Mutational analysis of a minibinder against a hemerythrin-like protein

The binder covers a largely helical surface of a hemerythrin-like domain-containing protein from Gammaproteobacteria, where nonpolar side chains lie among polar and charged ones beside a connecting loop. The 64-residue minibinder initially meets this surface with its first two helices and the loop between them. All structures and outcomes described here are predicted, and none has been measured.

Target sequence: MYTLEELQEQNNEISALCNVLAVLLEHPELRTNAFVCELLKRFREKVWMHLVFEDNPIYSELARHPDQAFSAVAEAFHDSAKEIRKRFAHYVKHACDPAAEQDLGEARAIIALIRERLAYESEQVFPLVRAHQQAGWRRD

Starting binder sequence: MDKEEKEKLFEQMQQLIKVIEKFKDDPDLFKELKKLLKTFAKEYGDEEIFKTFVKFLEEIRKSV

Modelled complex:
Amino acid sequence: MYTLEELQEQNNEISALCNVLAVLLEHPELRTNAFVCELLKRFREKVWMHLVFEDNPIYSELARHPDQAFSAVAEAFHDSAKEIRKRFAHYVKHACDPAAEQDLGEARAIIALIRERLAYESEQVFPLVRAHQQAGWRRD
Amino acid sequence: MDKEEKEKLFEQMQQLIKVIEKFKDDPDLFKELKKLLKTFAKEYGDEEIFKTFVKFLEEIRKSV
């Protein structure tokens, strides 16, 4: 289970990987390059571990929050994570396979989805979590 | 890693370097790539090849 600070650090790491991969994946000659493929596998692992949202009590507290702004964010967040995990697993399975054809459009789409998710986290989700934690802190 | 694997990996690093020359005008992106390559060098257990490429990346950055 991750703290808010750990989730923010993961967000920053995944964003950096998105920036690097967005350039590298535009080059067909790099599709089966060992460094690019290892980078992609690490990227998948980091995204997967970041998106294991359902086991993190921070997000379950948002989902149960009486203010609809908090619970609506948690619901949208959960649905987005399922889509990203499904598409990413499918893409990574074939991305470095020499026998498979390159799907640059899917690579771009996956990176865009992950970037949108990370922006949503930093702009909408993390501030709500912090406000919730500060409200609990004040009662003590 | 055996000798053949090291030589193949070196060729693939050279292939990668031709692409990353575009990164030298973006110092934040270049820094991120250098950091990732250092991480991979540790995981492969043969730092000399990756140390050489990290030094090369630093020289390209300085020439900007």
């Amino acid at each position: 289970m991750y703290t808010l600070e750990e989730l923010q650090e993961q967000n920053n790491e995944i964003s950096a990987l998105c920036n690097v991969l967005a350039v590298l994946l535009e080059h067909p000659e790099l599709r089966t390059n060992a460094f690019v493929c290892e980078l992609l596998k690490r990227f998948r692992e980091k995204v997967w571990m970041h998106l294991v949202f359902e086991d993190n009590p921070i997000y379950s507290e948002l989902a149960r929050h009486p203010d609809q702004a908090f619970s609506a964010v948690a619901e949208a967040f959960h649905d987005s994570a399922k889509e990203i995990r499904k598409r990413f697993a499918h893409y990574v399975k074939h991305a470095c396979d020499p026998a498979a054809e390159q799907d640059l459009g899917e690579a771009r789409a996956i990176i865009a989805l992950i970037r949108e998710r990370l922006a949503y986290e930093s702009e909408q989700v993390f501030p709500l979590v912090r406000a919730h934690q500060q409200a609990g802190w004040r009662r003590d | 890693m055996d000798k053949e694997e090291k030589e193949k990996l070196f060729e693939q690093m050279q292939q990668l370097i031709k692409v990353i020359e575009k990164f030298k005008d973006d110092p934040d992106l270049f820094k991120e790539l250098k950091k990732l390559l250092k991480t991979f060098a540790k995981e492969y257990g043969d730092e000399e090849i990756f140390k050489t490429f990290v030094k090369f990346l630093e020289e390209i950055r300085k020439s900007v």

Each variant is made from, and compared with, the best design so far. Its mutations are carried forward only if it ranks higher.

1. The variant with F23A and L29E ranks far lower than the starting design. Binder Phe23, in the loop, originally rests against target Val23 and Leu24, while Leu29 in helix 2 meets target Asn19 and Val20. No reliable pose emerges, plausibly because a nonpolar patch loses an aromatic cover and faces a new charge.

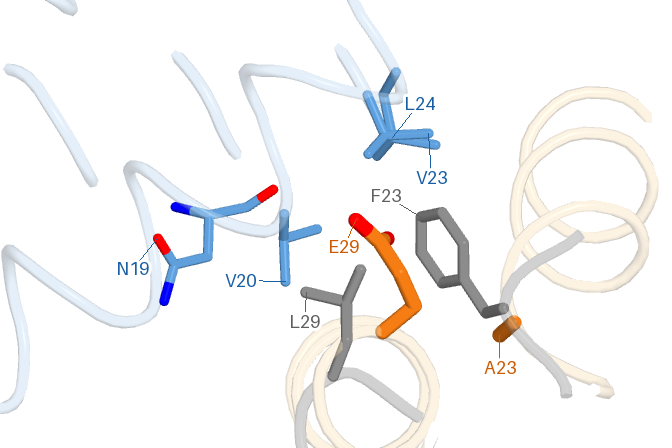
F23A and L29E are overlaid on the earlier pose, with old side chains gray, new ones orange, and target Asn19, Val20, Val23 and Leu24 blue. Throughout, dashed lines are the polar contacts of just the one model drawn; the description keeps to bonds found in a majority of the models.

2. Together, Q12K, E32M and F50D are predicted to be severely damaging. Binder Gln12 in helix 1 starts with hydrogen bonds to target Asn33 and Ala34, Glu32 in helix 2 touches target Ala16, and Phe50 in helix 3 has no persistent partner. The variant cannot be placed confidently; disturbed hydrogen bonding or poorer packing within the binder could be responsible.

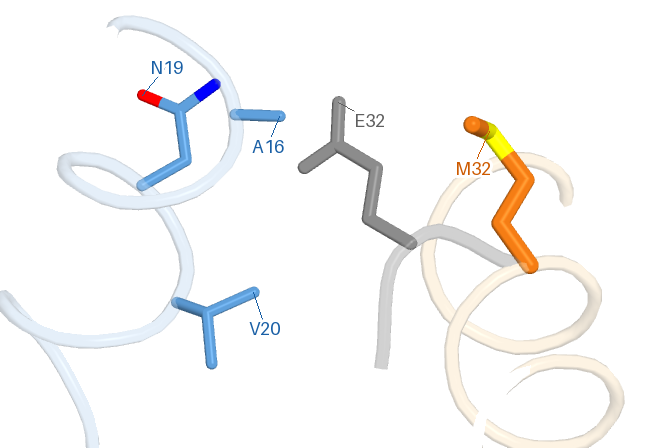
E32M is superimposed on the earlier pose near target Ala16, Asn19 and Val20.

3. L16I, V19A and F40E are strongly disfavored by the calculation. In binder helix 1, Leu16 contacts target Leu24 and Phe35, and Val19 contacts target His27 and Leu30. In helix 2, Phe40 lies against target Leu39 and Arg42. Altering all this packing at once may explain why the complex becomes uncertain.

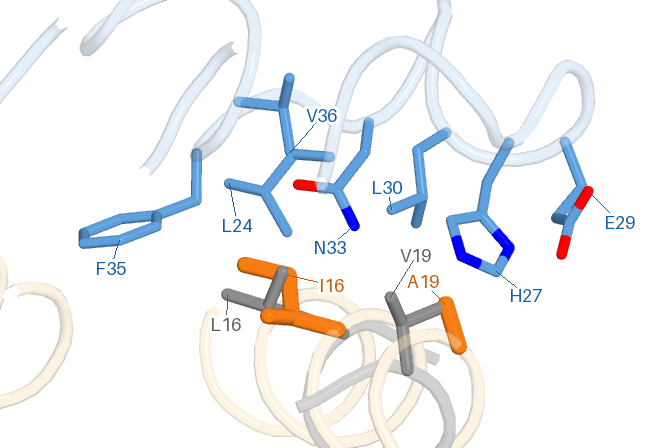
L16I and V19A appear with target Leu24, His27, Leu30 and Phe35.

4. Q12S with V19A comes out behind in the prediction. Both mutations shorten helix 1 side chains that reach the target loop, around Asn33 and around His27 and Leu30 respectively. Lost reach is a reasonable inference, although there is no dependable pose to confirm it.

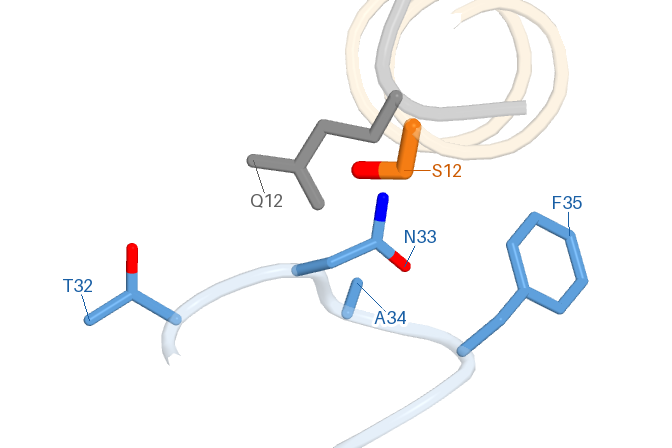
Q12S is shown beside target Asn33, Ala34 and Phe35.

5. A binder carrying Q15L, L16Y and F40E is predicted to bind worse. Gln15 in binder helix 1 hydrogen-bonds to target Asn33 and the backbone of target Glu29, which a leucine side chain cannot do. The other mutations put polar groups at packing positions, and the variant's placement is unresolved.

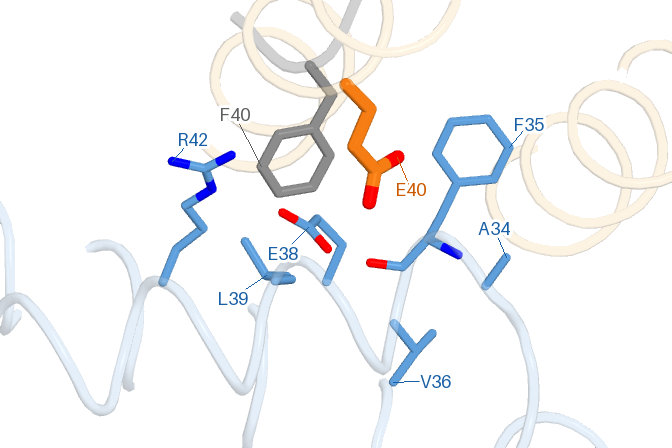
F40E is overlaid on the earlier pose near target Phe35, Glu38, Leu39 and Arg42.

6. F10T, M13L and K51S are predicted to be tolerated, leaving the ranking about level. In binder helix 1, Leu13 takes over methionine's nonpolar contact with target Phe35, while binder positions 10 and 51 remain without steady partners. Binder Phe23 loses target Leu24, and binder Leu29 loses target Asn19. The starting design is retained.

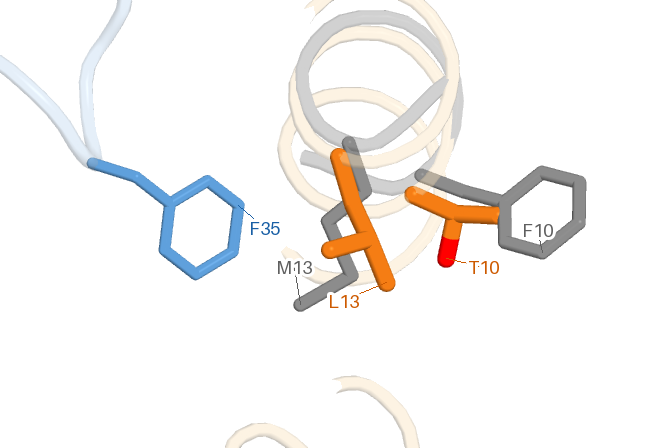
M13L and F10T are drawn with target Phe35.

7. With M13V, Q15Y and Y44A, the design ranks lower. Valine may fall short of target Phe35, and tyrosine may not reproduce glutamine's hydrogen bonds to the target loop. Tyr44 in binder helix 2 has no regular target contact to lose. Without a trustworthy pose, these explanations remain tentative.

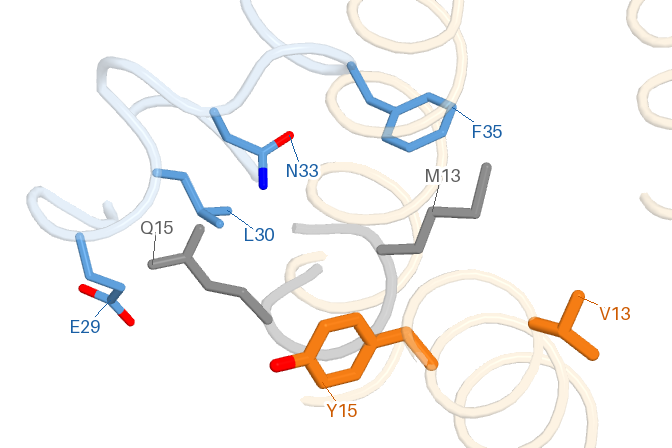
Q15Y and M13V are laid onto the earlier pose beside target Glu29, Leu30, Asn33 and Phe35.

8. M13L with F23Y ranks higher and becomes the best design so far. Binder Leu13 preserves the contact with target Phe35. Tyr23 in the binder loop stays against target Val23 but trades target Leu24 for His27, with which it also forms a hydrogen bond. Elsewhere, binder Phe40 gains target Phe35 and binder Leu29 loses target Asn19. A ring that both packs and hydrogen-bonds plausibly suits this site, though neither mutation is tested alone.

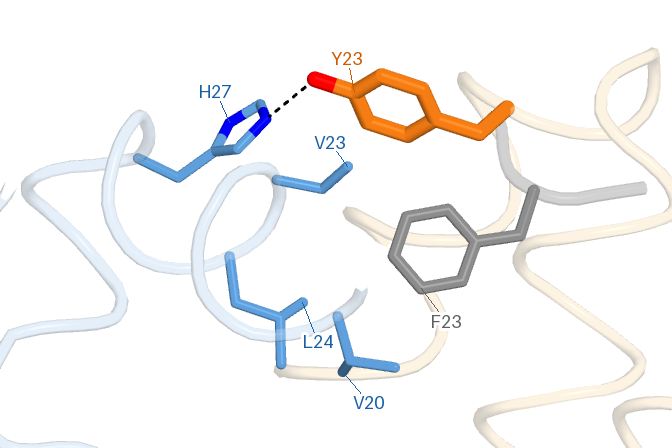
F23Y appears among target Val20, Val23, Leu24 and His27.

9. Adding Q15R, L16W and F50Y puts the variant far behind in the prediction. Beforehand, binder Gln15 bonds to the target loop, binder Leu16 meets target Leu24, and binder Phe50 now reaches target Phe35. Every replacement is larger, so crowding may be why no convincing complex is obtained.

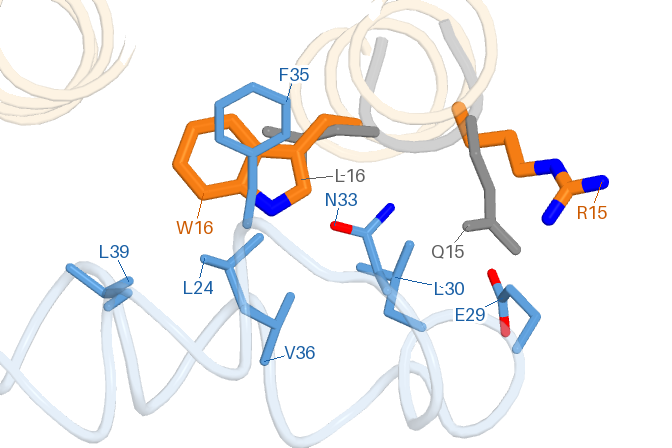
L16W and Q15R are shown with target Leu24, Glu29, Leu30, Asn33 and Phe35.

10. E32N and F40E leave the ranking essentially unchanged and are not kept. Binder position 32 shifts from target Val20 to Ala16. Binder Glu40 gives up the ring's contacts with target Phe35, Glu38 and Leu39 but forms a salt bridge with target Arg42, which may offset the lost packing.

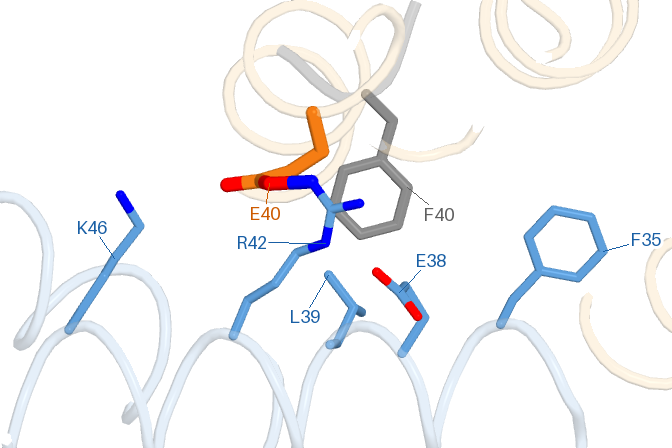
F40E is drawn near target Phe35, Glu38, Leu39 and Arg42.

11. The combination of Q15K, L37P and Y44L is predicted to bind much worse. Lysine replaces the hydrogen-bonding amide of binder Gln15. Binder Leu37 and Tyr44 lack steady target contacts at this stage, but proline could distort helix 2, which carries much of the interface. The variant has no well-defined placement.

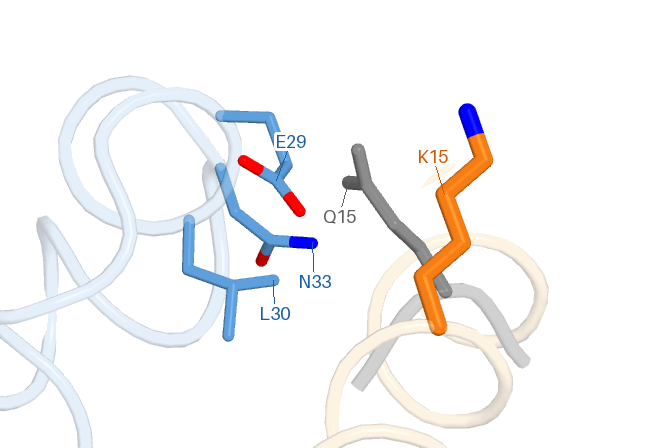
Q15K appears beside target Glu29, Leu30 and Asn33.

12. Q12E, F40Y and Y44T come out about even with the best design so far, which stays in place. Binder Glu12 retains glutamine's hydrogen bonds and adds packing against target Ala34. Binder Tyr40 keeps target Leu39 and Arg42 while exchanging Phe35 and Glu38 for Leu17, and binder Thr44 only grazes target Arg42. These and other shifts appear to balance.

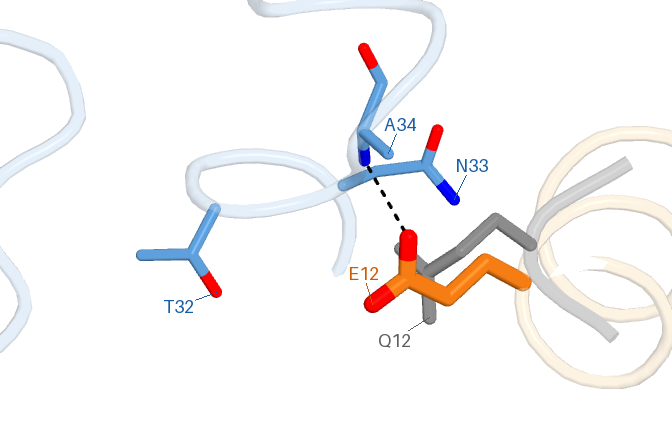
Q12E is shown with target Thr32, Asn33 and Ala34.

13. L16F paired with L29I is disfavored by the calculation. Binder Phe16 extends beyond target Leu24 to Phe35 and Val36, whereas binder Ile29 keeps target Val23 but loses Val20. Added contacts therefore do not guarantee improvement: the ring may fit awkwardly, or the lost packing may matter more.

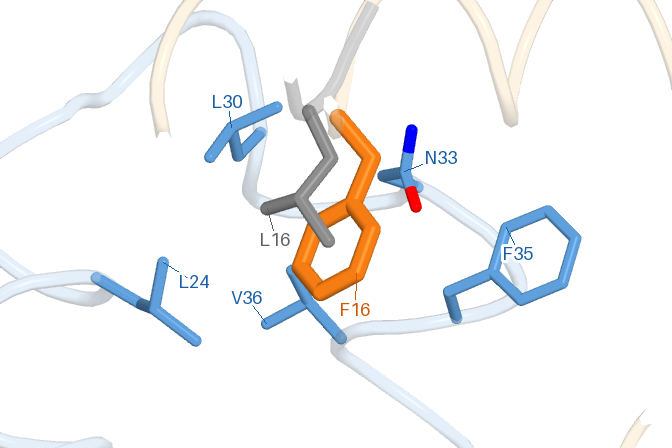
L16F sits among target Leu24, Leu30, Phe35 and Val36.

14. Q12E, L16V and D28E are predicted to be advantageous, and all are carried forward. Binder Glu12 adds a hydrogen bond to target Asn33 and packing against target Ala34. The smaller binder Val16 touches target Phe35 as well as Leu24, while Glu28 in helix 2 stays out of steady contact. Binder Leu33 gains target Val20 as binder Phe50 leaves target Phe35. The helices may seat more comfortably, but no single mutation can be credited.

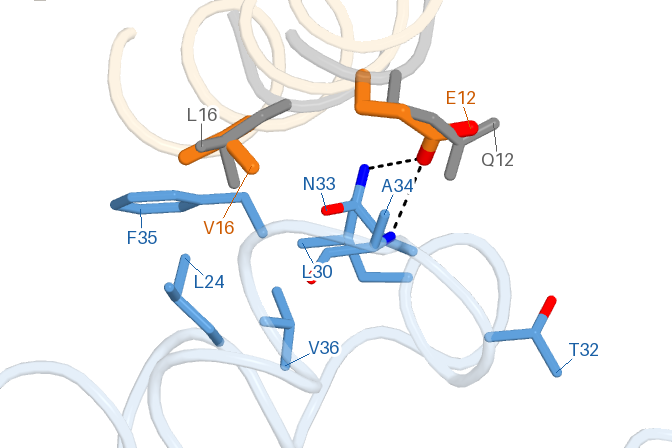
Q12E and L16V appear with target Leu24, Asn33, Ala34 and Phe35.

15. With I20V, E32S and F40E, the variant comes out ahead in the prediction and becomes the best design so far. Val20 in binder helix 1 only brushes target Leu24, where isoleucine packs fully. Binder Ser32 keeps the contact with target Ala16 and the hydrogen bond to target Asn19. Binder Glu40 forms a salt bridge with target Arg42 and this time stays against target Phe35 and Leu39, despite the like charge of target Glu38 nearby. Binder Lys35 also gains a salt bridge to target Glu9 and contacts with target Glu13 and Ala16, so better charge pairing along helix 2 may contribute.

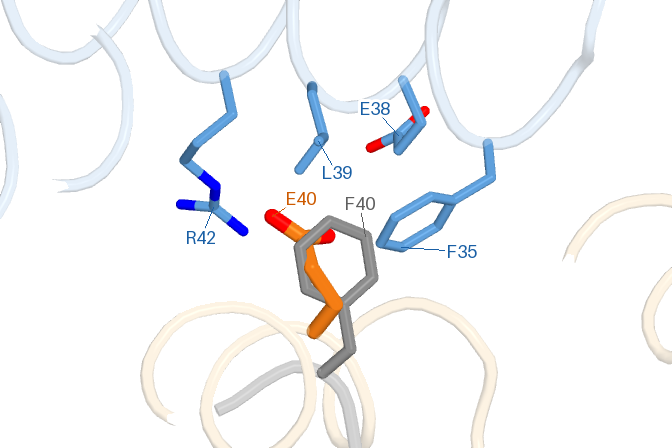
F40E is shown against target Phe35, Glu38, Leu39 and Arg42.

16. F10T, V19I and L29A together rank far lower. Binder Phe10 has no lasting target contact, but isoleucine adds bulk where valine meets target His27 and Leu30, and alanine probably cannot cover target Val20 and Val23 as leucine does. Any of the mutations could contribute to the loss of a clear pose.

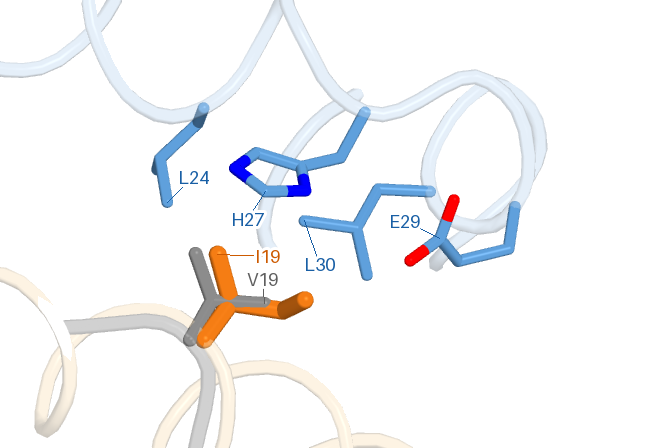
V19I is drawn with target Leu24, His27, Glu29 and Leu30.

17. E12L, K35F and T39Q are predicted to be tolerated, without a gain, and are not adopted. Binder Leu12 keeps the backbone hydrogen bond to target Asn33 and the local packing, but loses glutamate's other hydrogen bonds. Binder Phe35 still meets target Glu13 and Ala16, without the salt bridge, and binder Gln39 skims target Glu13. Binder Leu33 and Leu36 also lose some packing. The lost polar interactions thus seem replaceable in this combination.

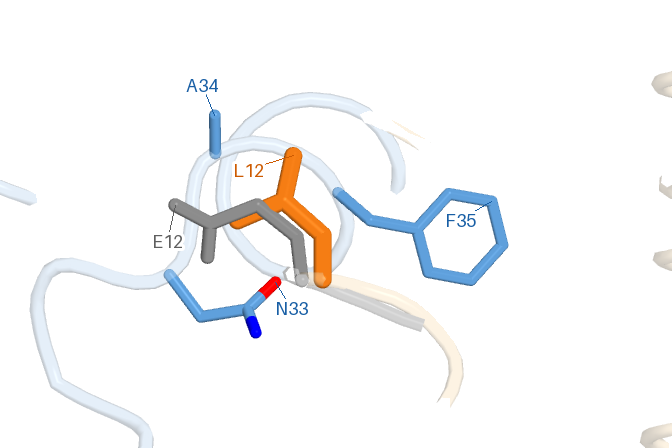
E12L appears beside target Asn33, Ala34 and Phe35.

The best design overall is variant 15, which ranks far higher than the start and has a confidently predicted interface. It carries Q12E, M13L, L16V, I20V, F23Y, D28E, E32S and F40E.

Final binder sequence: MDKEEKEKLFEELQQVIKVVEKYKDDPELFKSLKKLLKTEAKEYGDEEIFKTFVKFLEEIRKSV

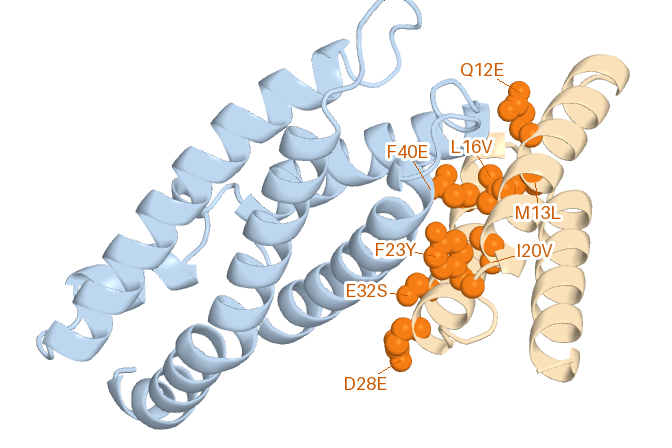
The final complex shows the target in pale blue and the binder in pale orange, with side chains that differ from the start as orange spheres.

The predictions favor a closely fitted nonpolar center, with binder Leu13, Val16, Val19, Leu29, Leu33 and Leu36 covering the target surface around Val20, Leu24, Leu30 and Phe35. Around it, they favor polar partners: binder Gln15 for target Asn33, binder Tyr23 for target His27, and a hydrogen-bonding side chain at binder position 32 for target Asn19. Binder Glu12 and Lys35 add polar interactions, though nonpolar replacements that preserve their packing are tolerated. Binder Glu40 suits target Arg42, but appears in losing, level and winning combinations alike.

The calculations disfavor every variant that replaces binder Gln15, Val19 or Leu29, puts an aromatic ring at binder position 16, or introduces proline into helix 2. Those are the changes to avoid, with the caution that each is seen only alongside other mutations.